# Tuning an antibody against the acetolactate synthase II small subunit

The target is the small subunit of acetolactate synthase II from Gammaproteobacteria: MRYQFEMTLRRAEGALVRVLGTTERRGFRPLTFEGAAGEDDDRWSLRMTVEGDRAASALQGQLAKLYDCLSVEVQPCR

The starting binder is an antibody Fv: VH: QVQLVQSGAEVKKPGASVKVSCKAFGYTFTDYFIHWVRQAPGQGLEWVGWIFPFFGSTNYAQKFQGRVTMTRDTSISTAYMELSRLRSDDTAVYYCARKNEGNRGLDIWGQGTMVTVSS VL: DIQMTQSPSSVSASVGDRVTIACRASESIEDFLNWYQQRPGKAPQLLIYAASNLESGVPSRFSGSGSGTDFTLTINSLQPEDFATYYCQQTYSSRWTFGGGTKLEIK

Here is the predicted structure of the unmutated complex.
């Protein structure tokens, strides 16, 4: 199953790596990863597609618990 | 102060379209998801979908797929919801709301926009 | 989609009473449940997130509990301003759903 995650992160050292690490640790494989600094330079805005056999909400829940993660939502890939 | 201000009430005929606006104040518009929720008179809340203003990505409730379009204009911190092929049972108050951080719920709500669909 | 079932659909109670409202999800949503209060003529307001955490500014007489499929909202010592409709909501799936609401009327 493929899913797209949309998120805003606080721009801290290692925030991007922690997102990817959490994704892989939870059994999801990143397929695409796109990000940019936000307007105020203290945010990252990210979207990524992942593939995995677990429910996407399990990964969403773990990402939402990261201190770095300001907001996150998931949708199925089209 | 953080707030969302919506456009005014609309009266439409069946088959028409309506576009409701939602302007954000007091926070960085592109950092937070905007959700749309409607409520028919005397009825409960119904989730319509969300838009992520930074990328313009959207996710819609299945009931509204093909009839709803959510857009935004980041230069004026404004989100839009357009509903087409209106029917009488689309008569409702339409709210925009900001999703709070940390997978919390909808913490800031607009005042609501009444859309009345009648022949 | 995950269905959220609230009970009762309405309840009448007196000021000072303890009121409990139930919400059941059609499948496990872990603790990804929010409660909203909507006073007549007003937009909804977030009361509780993640099943049990009070939103800032919410009086301590409100509490939430539960995980998985069964959740409760409790109001201890009901006050006149608590006349409202209460909605549960899941944020577990990519498509959010609300419960049908519970209308609280004060006798």
């Amino acid at each position: 199953m493929r899913y797209q995650f949309e998120m805003t992160l606080r721009r801290a050292e290692g925030a991007l790596v922690r997102v990817l690490g959490t994704t892989e640790r939870r059994g999801f494989r990143p397929l695409t990863f796109e990000g940019a600094a936000g307007e105020d330079d203290d945010r990252w805005s990210l979207r990524m597609t992942v593939e995995g056999d677990r429910a996407a909400s399990a990964l969403q829940g773990q990402l939402a618990k990261l201190y770095d993660c300001l907001s996150v939502e998931v949708q199925p890939c089209r | 102060q953080v707030q969302l201000v919506q456009s005014g009430a609309e009266v439409k005929k069946p088959g028409a379209s309506v576009k409701v606006s939602c302007k954000a104040f007091g926070y960085t518009f592109t950092d937070y998801f905007i959700h749309w929720v409607r409520q028919a008179p005397g009825q409960g809340l119904e989730w319509v979908g969300w838009i992520f203003p930074f990328f313009g990505s959207t996710n819609y409730a299945q009931k509204f797929q093909g009839r709803v379009t959510m857009t935004r204009d980041t230069s004026i911190s404004t989100a839009y919801m357009e509903l087409s092929r209106l029917r009488s049972d689309d008569t409702a108050v339409y709210y925009c709301a900001r999703k709070n951080e940390g997978n919390r719920g909808l913490d800031i709500w607009g005042q609501g926009t009444m859309v009345t669909v009648s022949s | 989609d995950i269905q959220m079932t609230q009970s009762p659909s309405s309840v009448s109670a007196s000021v000072g009473d303890r009121v409990t409202i139930a919400c059941r999800a059609s499948e496990s949503i872990e603790d990804f449940l929010n409660w909203y209060q909507q006073r007549p003529g007003k937009a909804p307001q977030l009361l509780i997130y993640a099943a049990s955490n009070l939103e800032s500014g919410v009086p301590s007489r409100f509490s939430g509990s539960g995980s998985g499929t069964d959740f409760t909202l409790t109001i201890n010592s009901l006050q006149p301003e608590d006349f409202a409709t209460y909605y549960c909501q899941q944020t577990y799936s990519s498509r959010w759903t609300f419960g049908g609401g519970t209308k609280l009327e004060i006798k």

The site lies mostly on the target's strands, around Glu6 to Arg10, Arg43 to Arg47 and Leu70 to Gln75. The heavy-chain loops cover these, while the light chain also reaches a helix at target Ser57 and Gly61.

Every structure and binding outcome here is computed, not measured. Residues are numbered sequentially along each chain, without an antibody numbering scheme.

## Round 1: Heavy-chain K99N

Where does K99N stand relative to the starting design? Prediction: ahead of it.

In CDR-H3, heavy-chain Lys99 forms a salt bridge with target Glu73 and a hydrogen bond to the backbone of target Val72. The shorter Asn only grazes Glu73, and heavy-chain His35 also loses its bond to that residue. However, heavy-chain Asn103 takes over the Val72 bond, suggesting that the loop settles better without the long lysine. K99N is carried forward.

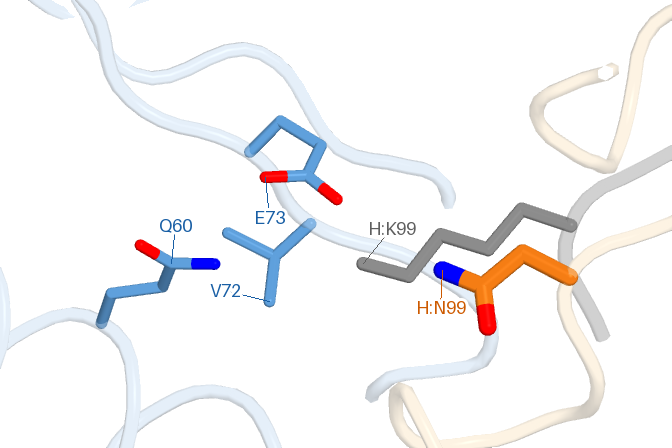
Heavy-chain K99N near target Gln60, Val72 and Glu73, with the old side chain gray, the new one orange and target residues blue. Throughout, dashed lines are the polar contacts of just the one model drawn; the text counts only contacts that most of the models share.

## Round 2: Heavy-chain F33Y

Does F33Y help or harm binding? Prediction: neither, really.

Heavy-chain Phe33, in CDR-H1, rests against target Glu6 and Ser71 to Glu73. Tyr keeps most of that packing and adds hydrogen bonds to the Glu6 and Glu73 backbones, while heavy-chain Ser57 loses its bond to target Arg47. These changes may cancel out, and Phe stays.

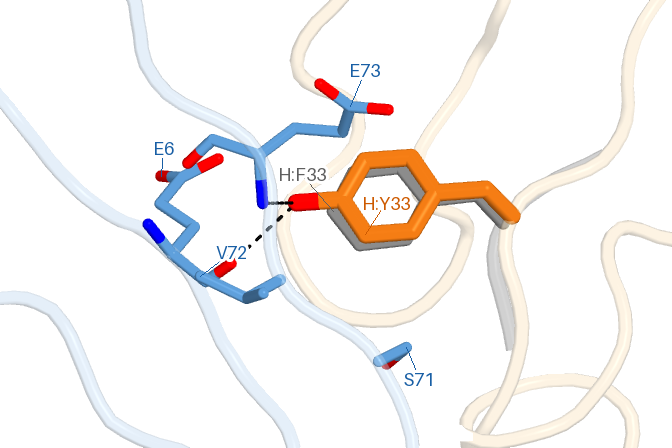
Heavy-chain F33Y with target Glu6, Ser71, Val72 and Glu73.

## Round 3: Heavy-chain D31S

Would D31S be a gain or a loss for binding? Prediction: a large loss.

Heavy-chain Asp31, also in CDR-H1, lies against target Thr8 and forms a salt bridge with target Arg43. Ser finds a hydrogen bond to target Asp41 but cannot pair charges with the arginine. The bridge from heavy-chain Glu101 to target Arg10 disappears too. Neutral contacts seem a poor replacement for these charge pairs.

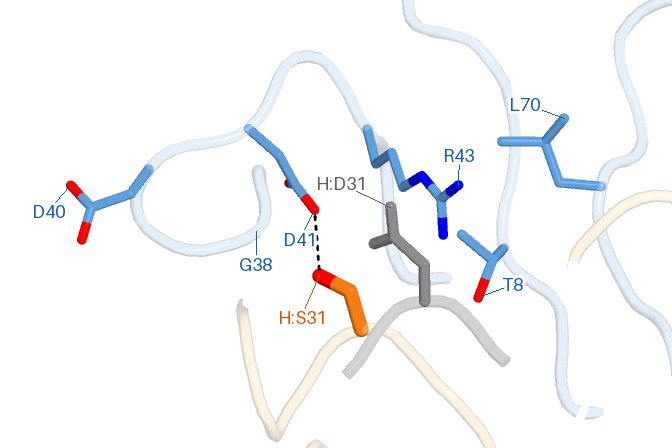
Heavy-chain D31S with target Thr8, Asp40, Asp41 and Arg43.

## Round 4: Heavy-chain F33H

Does F33H make the antibody a weaker binder? Prediction: yes, weaker.

His keeps Phe's contact with target Ser71 to Glu73 and adds a hydrogen bond to Ser71, but no longer lies against target Glu6. Since Tyr is tolerated, the position appears to prefer a larger, six-membered aromatic ring.

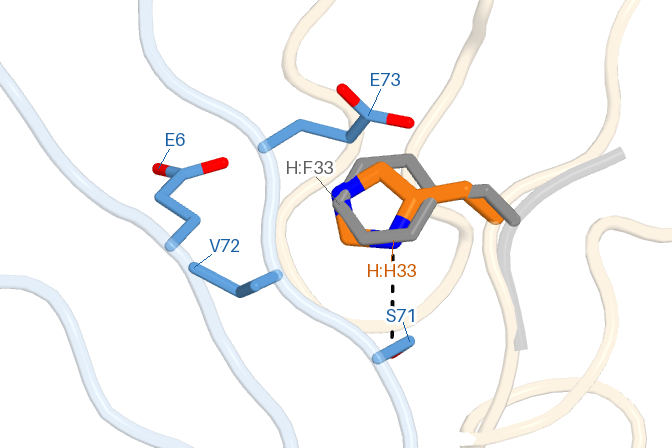
Heavy-chain F33H beside target Glu6 and Ser71 to Glu73.

## Round 5: Heavy-chain N100Y

How does N100Y compare with the best design so far? Prediction: it falls behind.

Heavy-chain Asn100, in CDR-H3, only brushes target Leu70, and the much larger Tyr does the same. The contacts do not explain the drop.

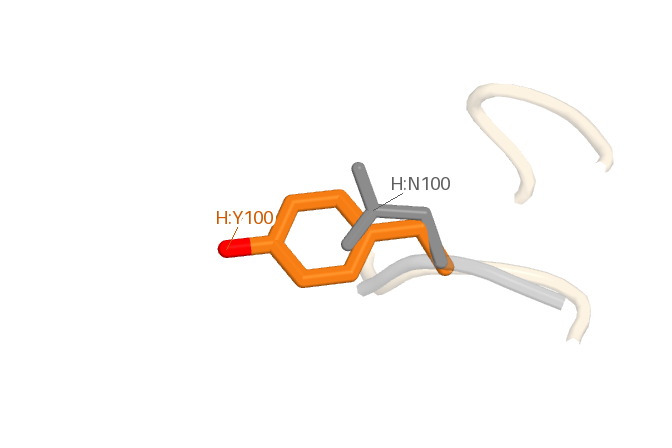
Heavy-chain N100Y, with no target residue close enough to be drawn.

## Round 6: Heavy-chain Y32H

Is Y32H helpful or harmful to binding? Prediction: very harmful.

In CDR-H1, heavy-chain Tyr32 makes glancing contact with target Leu70 and Ser71, whereas His makes no lasting contact. So small a change hardly explains the result. Tyr may instead support the loop that presents its neighbors, Asp31 and Phe33.

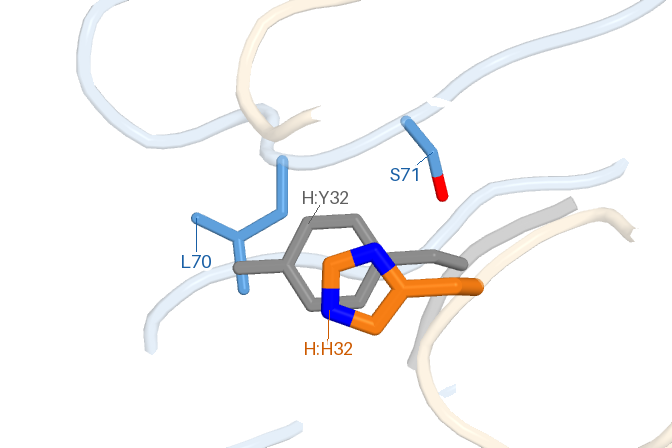
Heavy-chain Y32H with target Leu70 and Ser71.

## Round 7: Heavy-chain F33H+N99K

Would F33H+N99K bring a gain or a loss? Prediction: a large loss.

Heavy-chain His33 again bonds to target Ser71 and gives up Glu6, while the restored Lys99 recovers its salt bridge with target Glu73. Meanwhile, heavy-chain Asp31, Gly102 and Asn103 lose their hydrogen bonds to target Ser71, Leu70 and Val72, respectively. His33 and Lys99 each fare worse in separate comparisons, so both probably contribute.

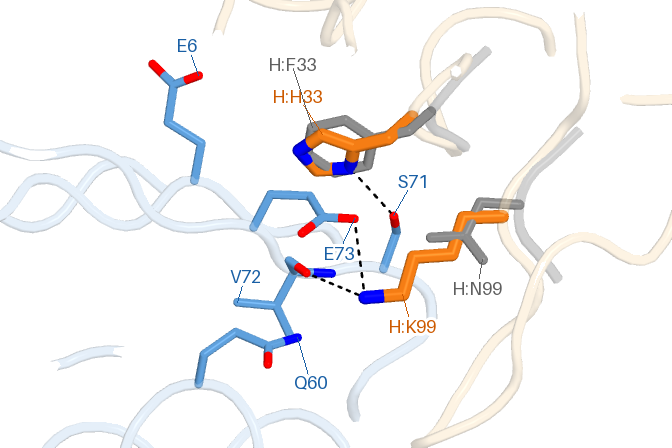
Heavy-chain F33H+N99K with target Glu6, Gln60 and Ser71 to Glu73.

## Round 8: Heavy-chain G102S

Does G102S weaken binding? Prediction: yes, it does.

Heavy-chain Gly102 ties CDR-H3 to target Leu70 through a hydrogen bond between their backbones. Ser loses that bond and merely skims target Ala64. Glycine can adopt backbone angles that other residues find costly, which may be what this close approach requires.

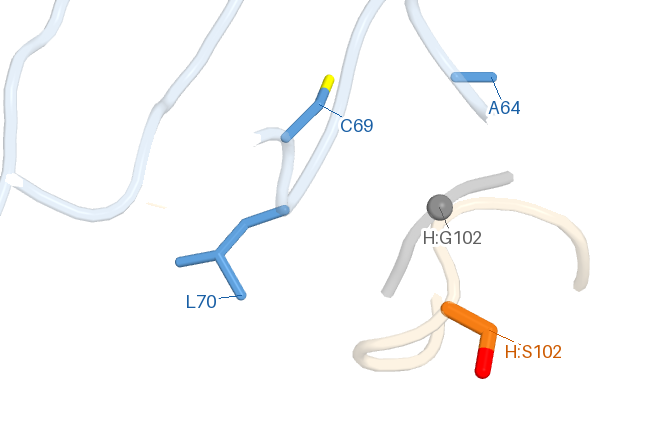
Heavy-chain G102S with target Ala64, Cys69 and Leu70.

## Round 9: Heavy-chain F52N

Where does F52N stand against the best design so far? Prediction: behind it.

Heavy-chain Phe52, in CDR-H2, covers target Glu6 and Met7. Asn trades that packing for a hydrogen bond to Glu6, and heavy-chain Ser57 loses its bond to target Arg47. A broad ring probably suits this stretch of strand better than a small amide.

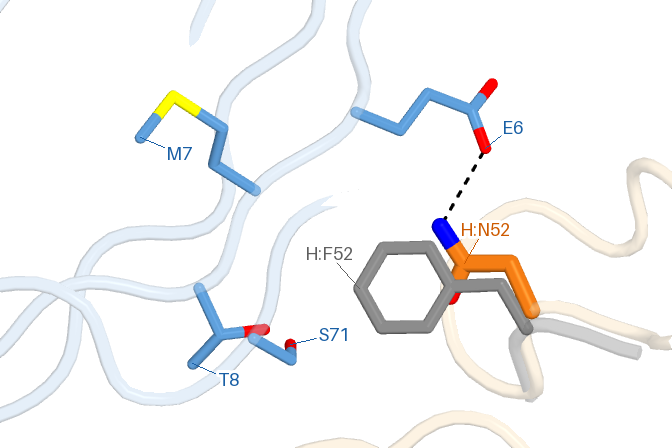
Heavy-chain F52N with target Glu6, Met7, Thr8 and Ser71.

## Round 10: Light-chain D31Y

Does D31Y help binding or hurt it? Prediction: it makes little difference.

Light-chain Asp31, in CDR-L1, forms a salt bridge with target Lys65, which Tyr scarcely reaches. Light-chain Phe32 gains contact with target Ser57, while heavy-chain Asn103 loses its contact with target Ala64 and its bond to Val72. This salt bridge looks replaceable, but with no predicted gain, Asp stays.

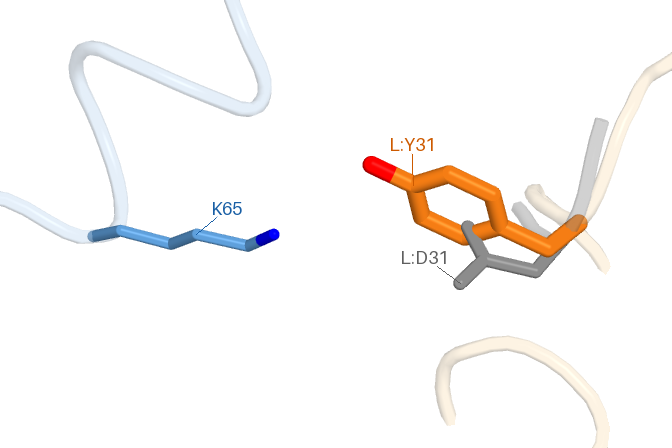
Light-chain D31Y near target Lys65, with the old binder laid onto the new pose.

## Round 11: Heavy-chain T30I

Is T30I a gain or a loss for binding? Prediction: a large loss.

Heavy-chain Thr30, in CDR-H1, sits against target Glu39, and so does Ile, leaving the result unexplained by contacts. One possibility is that a hydroxyl suits this acidic target loop better than a purely hydrophobic side chain.

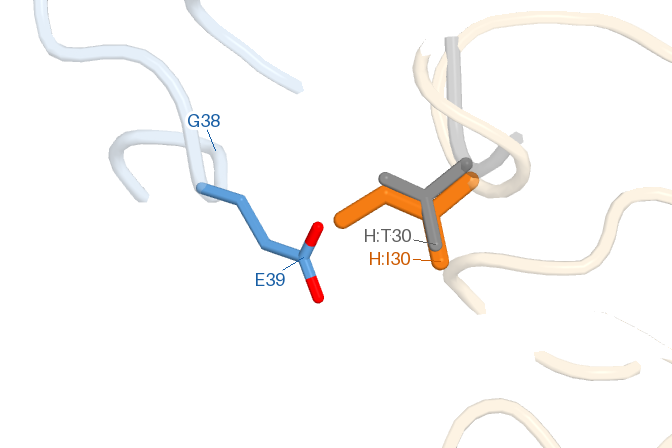
Heavy-chain T30I with target Gly38 and Glu39.

## Round 12: Heavy-chain E101Y

Is the antibody a weaker binder with E101Y? Prediction: yes, weaker.

Heavy-chain Glu101, in CDR-H3, touches target Leu70 and forms a salt bridge with target Arg10. Tyr preserves only the Leu70 contact, so the missing charge pair is the likely cost.

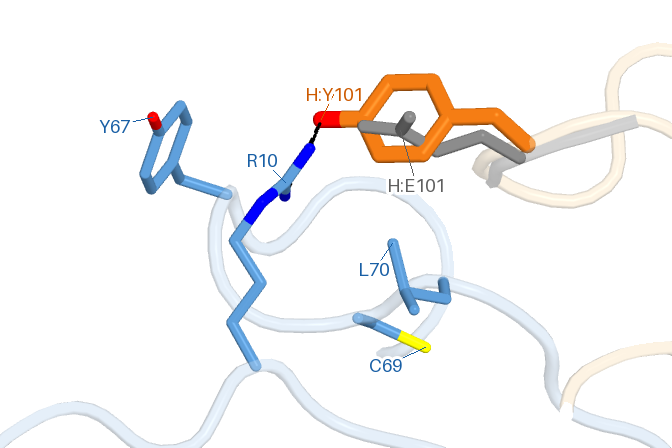
Heavy-chain E101Y with target Arg10, Tyr67, Cys69 and Leu70.

## Round 13: Heavy-chain N103S + light-chain S52D

Where does N103S+S52D place relative to the best design so far? Prediction: ahead.

In CDR-H3, heavy-chain Ser103 keeps Asn's hydrogen bond to the target Val72 backbone but exchanges contact with target Ala64 for Ser71. Light-chain Phe32 also gains contact with target Ser57. Light-chain position 52, in CDR-L2, has no stable target contact as either Ser or Asp, although charge can act at a distance. Neither mutation is tested alone, so the credit cannot be assigned. Both are carried forward.

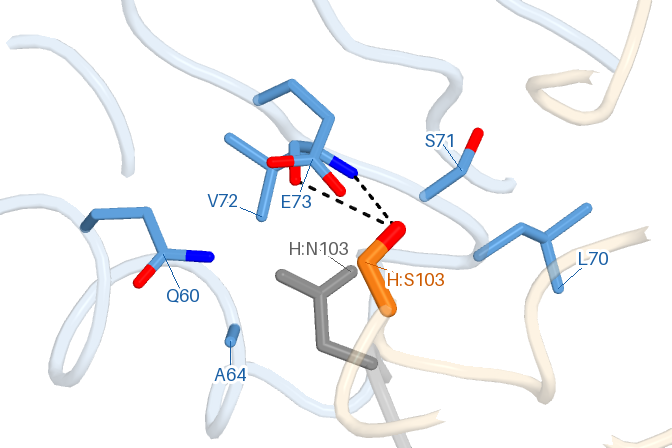
Heavy-chain N103S with target Ala64 and Leu70 to Glu73.

## Round 14: Heavy-chain W50N

Does W50N help or harm binding? Prediction: it helps.

Heavy-chain Trp50, in CDR-H2, leans on target Glu73 and Gln75, whereas Asn hydrogen-bonds to both. Heavy-chain His35 regains its bond to Glu73, and contacts with Gln75 shift from heavy-chain Thr58 and Asn59 to Phe33 and Ser57. This polar patch seems to prefer hydrogen-bond partners to a bulky ring. W50N is kept.

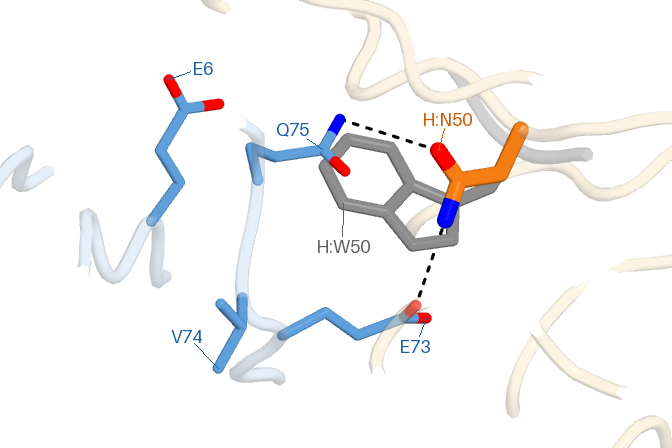
Heavy-chain W50N with target Glu6, Glu73, Val74 and Gln75.

## Round 15: Heavy-chain Y32D

Would binding gain or lose from Y32D? Prediction: it loses heavily.

Heavy-chain Tyr32's faint contact with target Leu70 and Ser71 gives way to a salt bridge between Asp and target Lys65, with the antibody in a different pose. As with His, removing Tyr may unsettle CDR-H1.

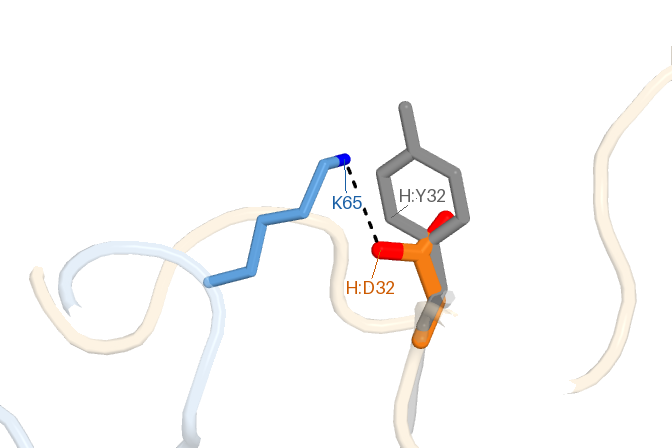
Heavy-chain Y32D near target Lys65, with the old binder laid onto the new pose.

## The final design

The best design combines heavy-chain W50N+K99N+N103S with light-chain S52D. It is predicted to bind far better than the starting antibody, and its interface is modeled with confidence.

Final sequence: VH: QVQLVQSGAEVKKPGASVKVSCKAFGYTFTDYFIHWVRQAPGQGLEWVGNIFPFFGSTNYAQKFQGRVTMTRDTSISTAYMELSRLRSDDTAVYYCARNNEGSRGLDIWGQGTMVTVSS VL: DIQMTQSPSSVSASVGDRVTIACRASESIEDFLNWYQQRPGKAPQLLIYAADNLESGVPSRFSGSGSGTDFTLTINSLQPEDFATYYCQQTYSSRWTFGGGTKLEIK

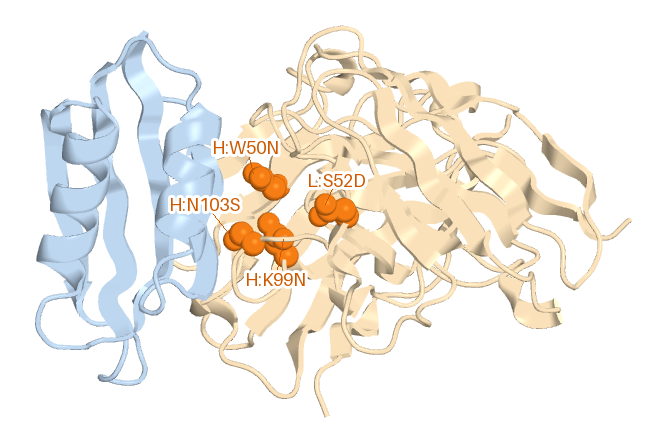
The final complex, with the target pale blue, the binder pale orange and side chains that differ from the start as orange spheres.

## What this target wants

The predictions favor acidic side chains at heavy-chain positions 31 and 101, facing target Arg43 and Arg10. Around target Glu6, they favor aromatic packing from heavy-chain Phe52 and from Phe or Tyr at position 33.

Along target Leu70 to Gln75, the favored design uses small heavy-chain residues that form hydrogen bonds. Asn50 reaches Glu73 and Gln75, Asn99 bonds to Glu73 in the final model, and Gly102 and Ser103 engage the target backbone.

The predictions argue against removing those acids, shrinking those rings or giving Gly102 a side chain. They also favor keeping heavy-chain Thr30, Tyr32 and Asn100: each makes little contact with the target, yet every replacement tried lowers predicted binding.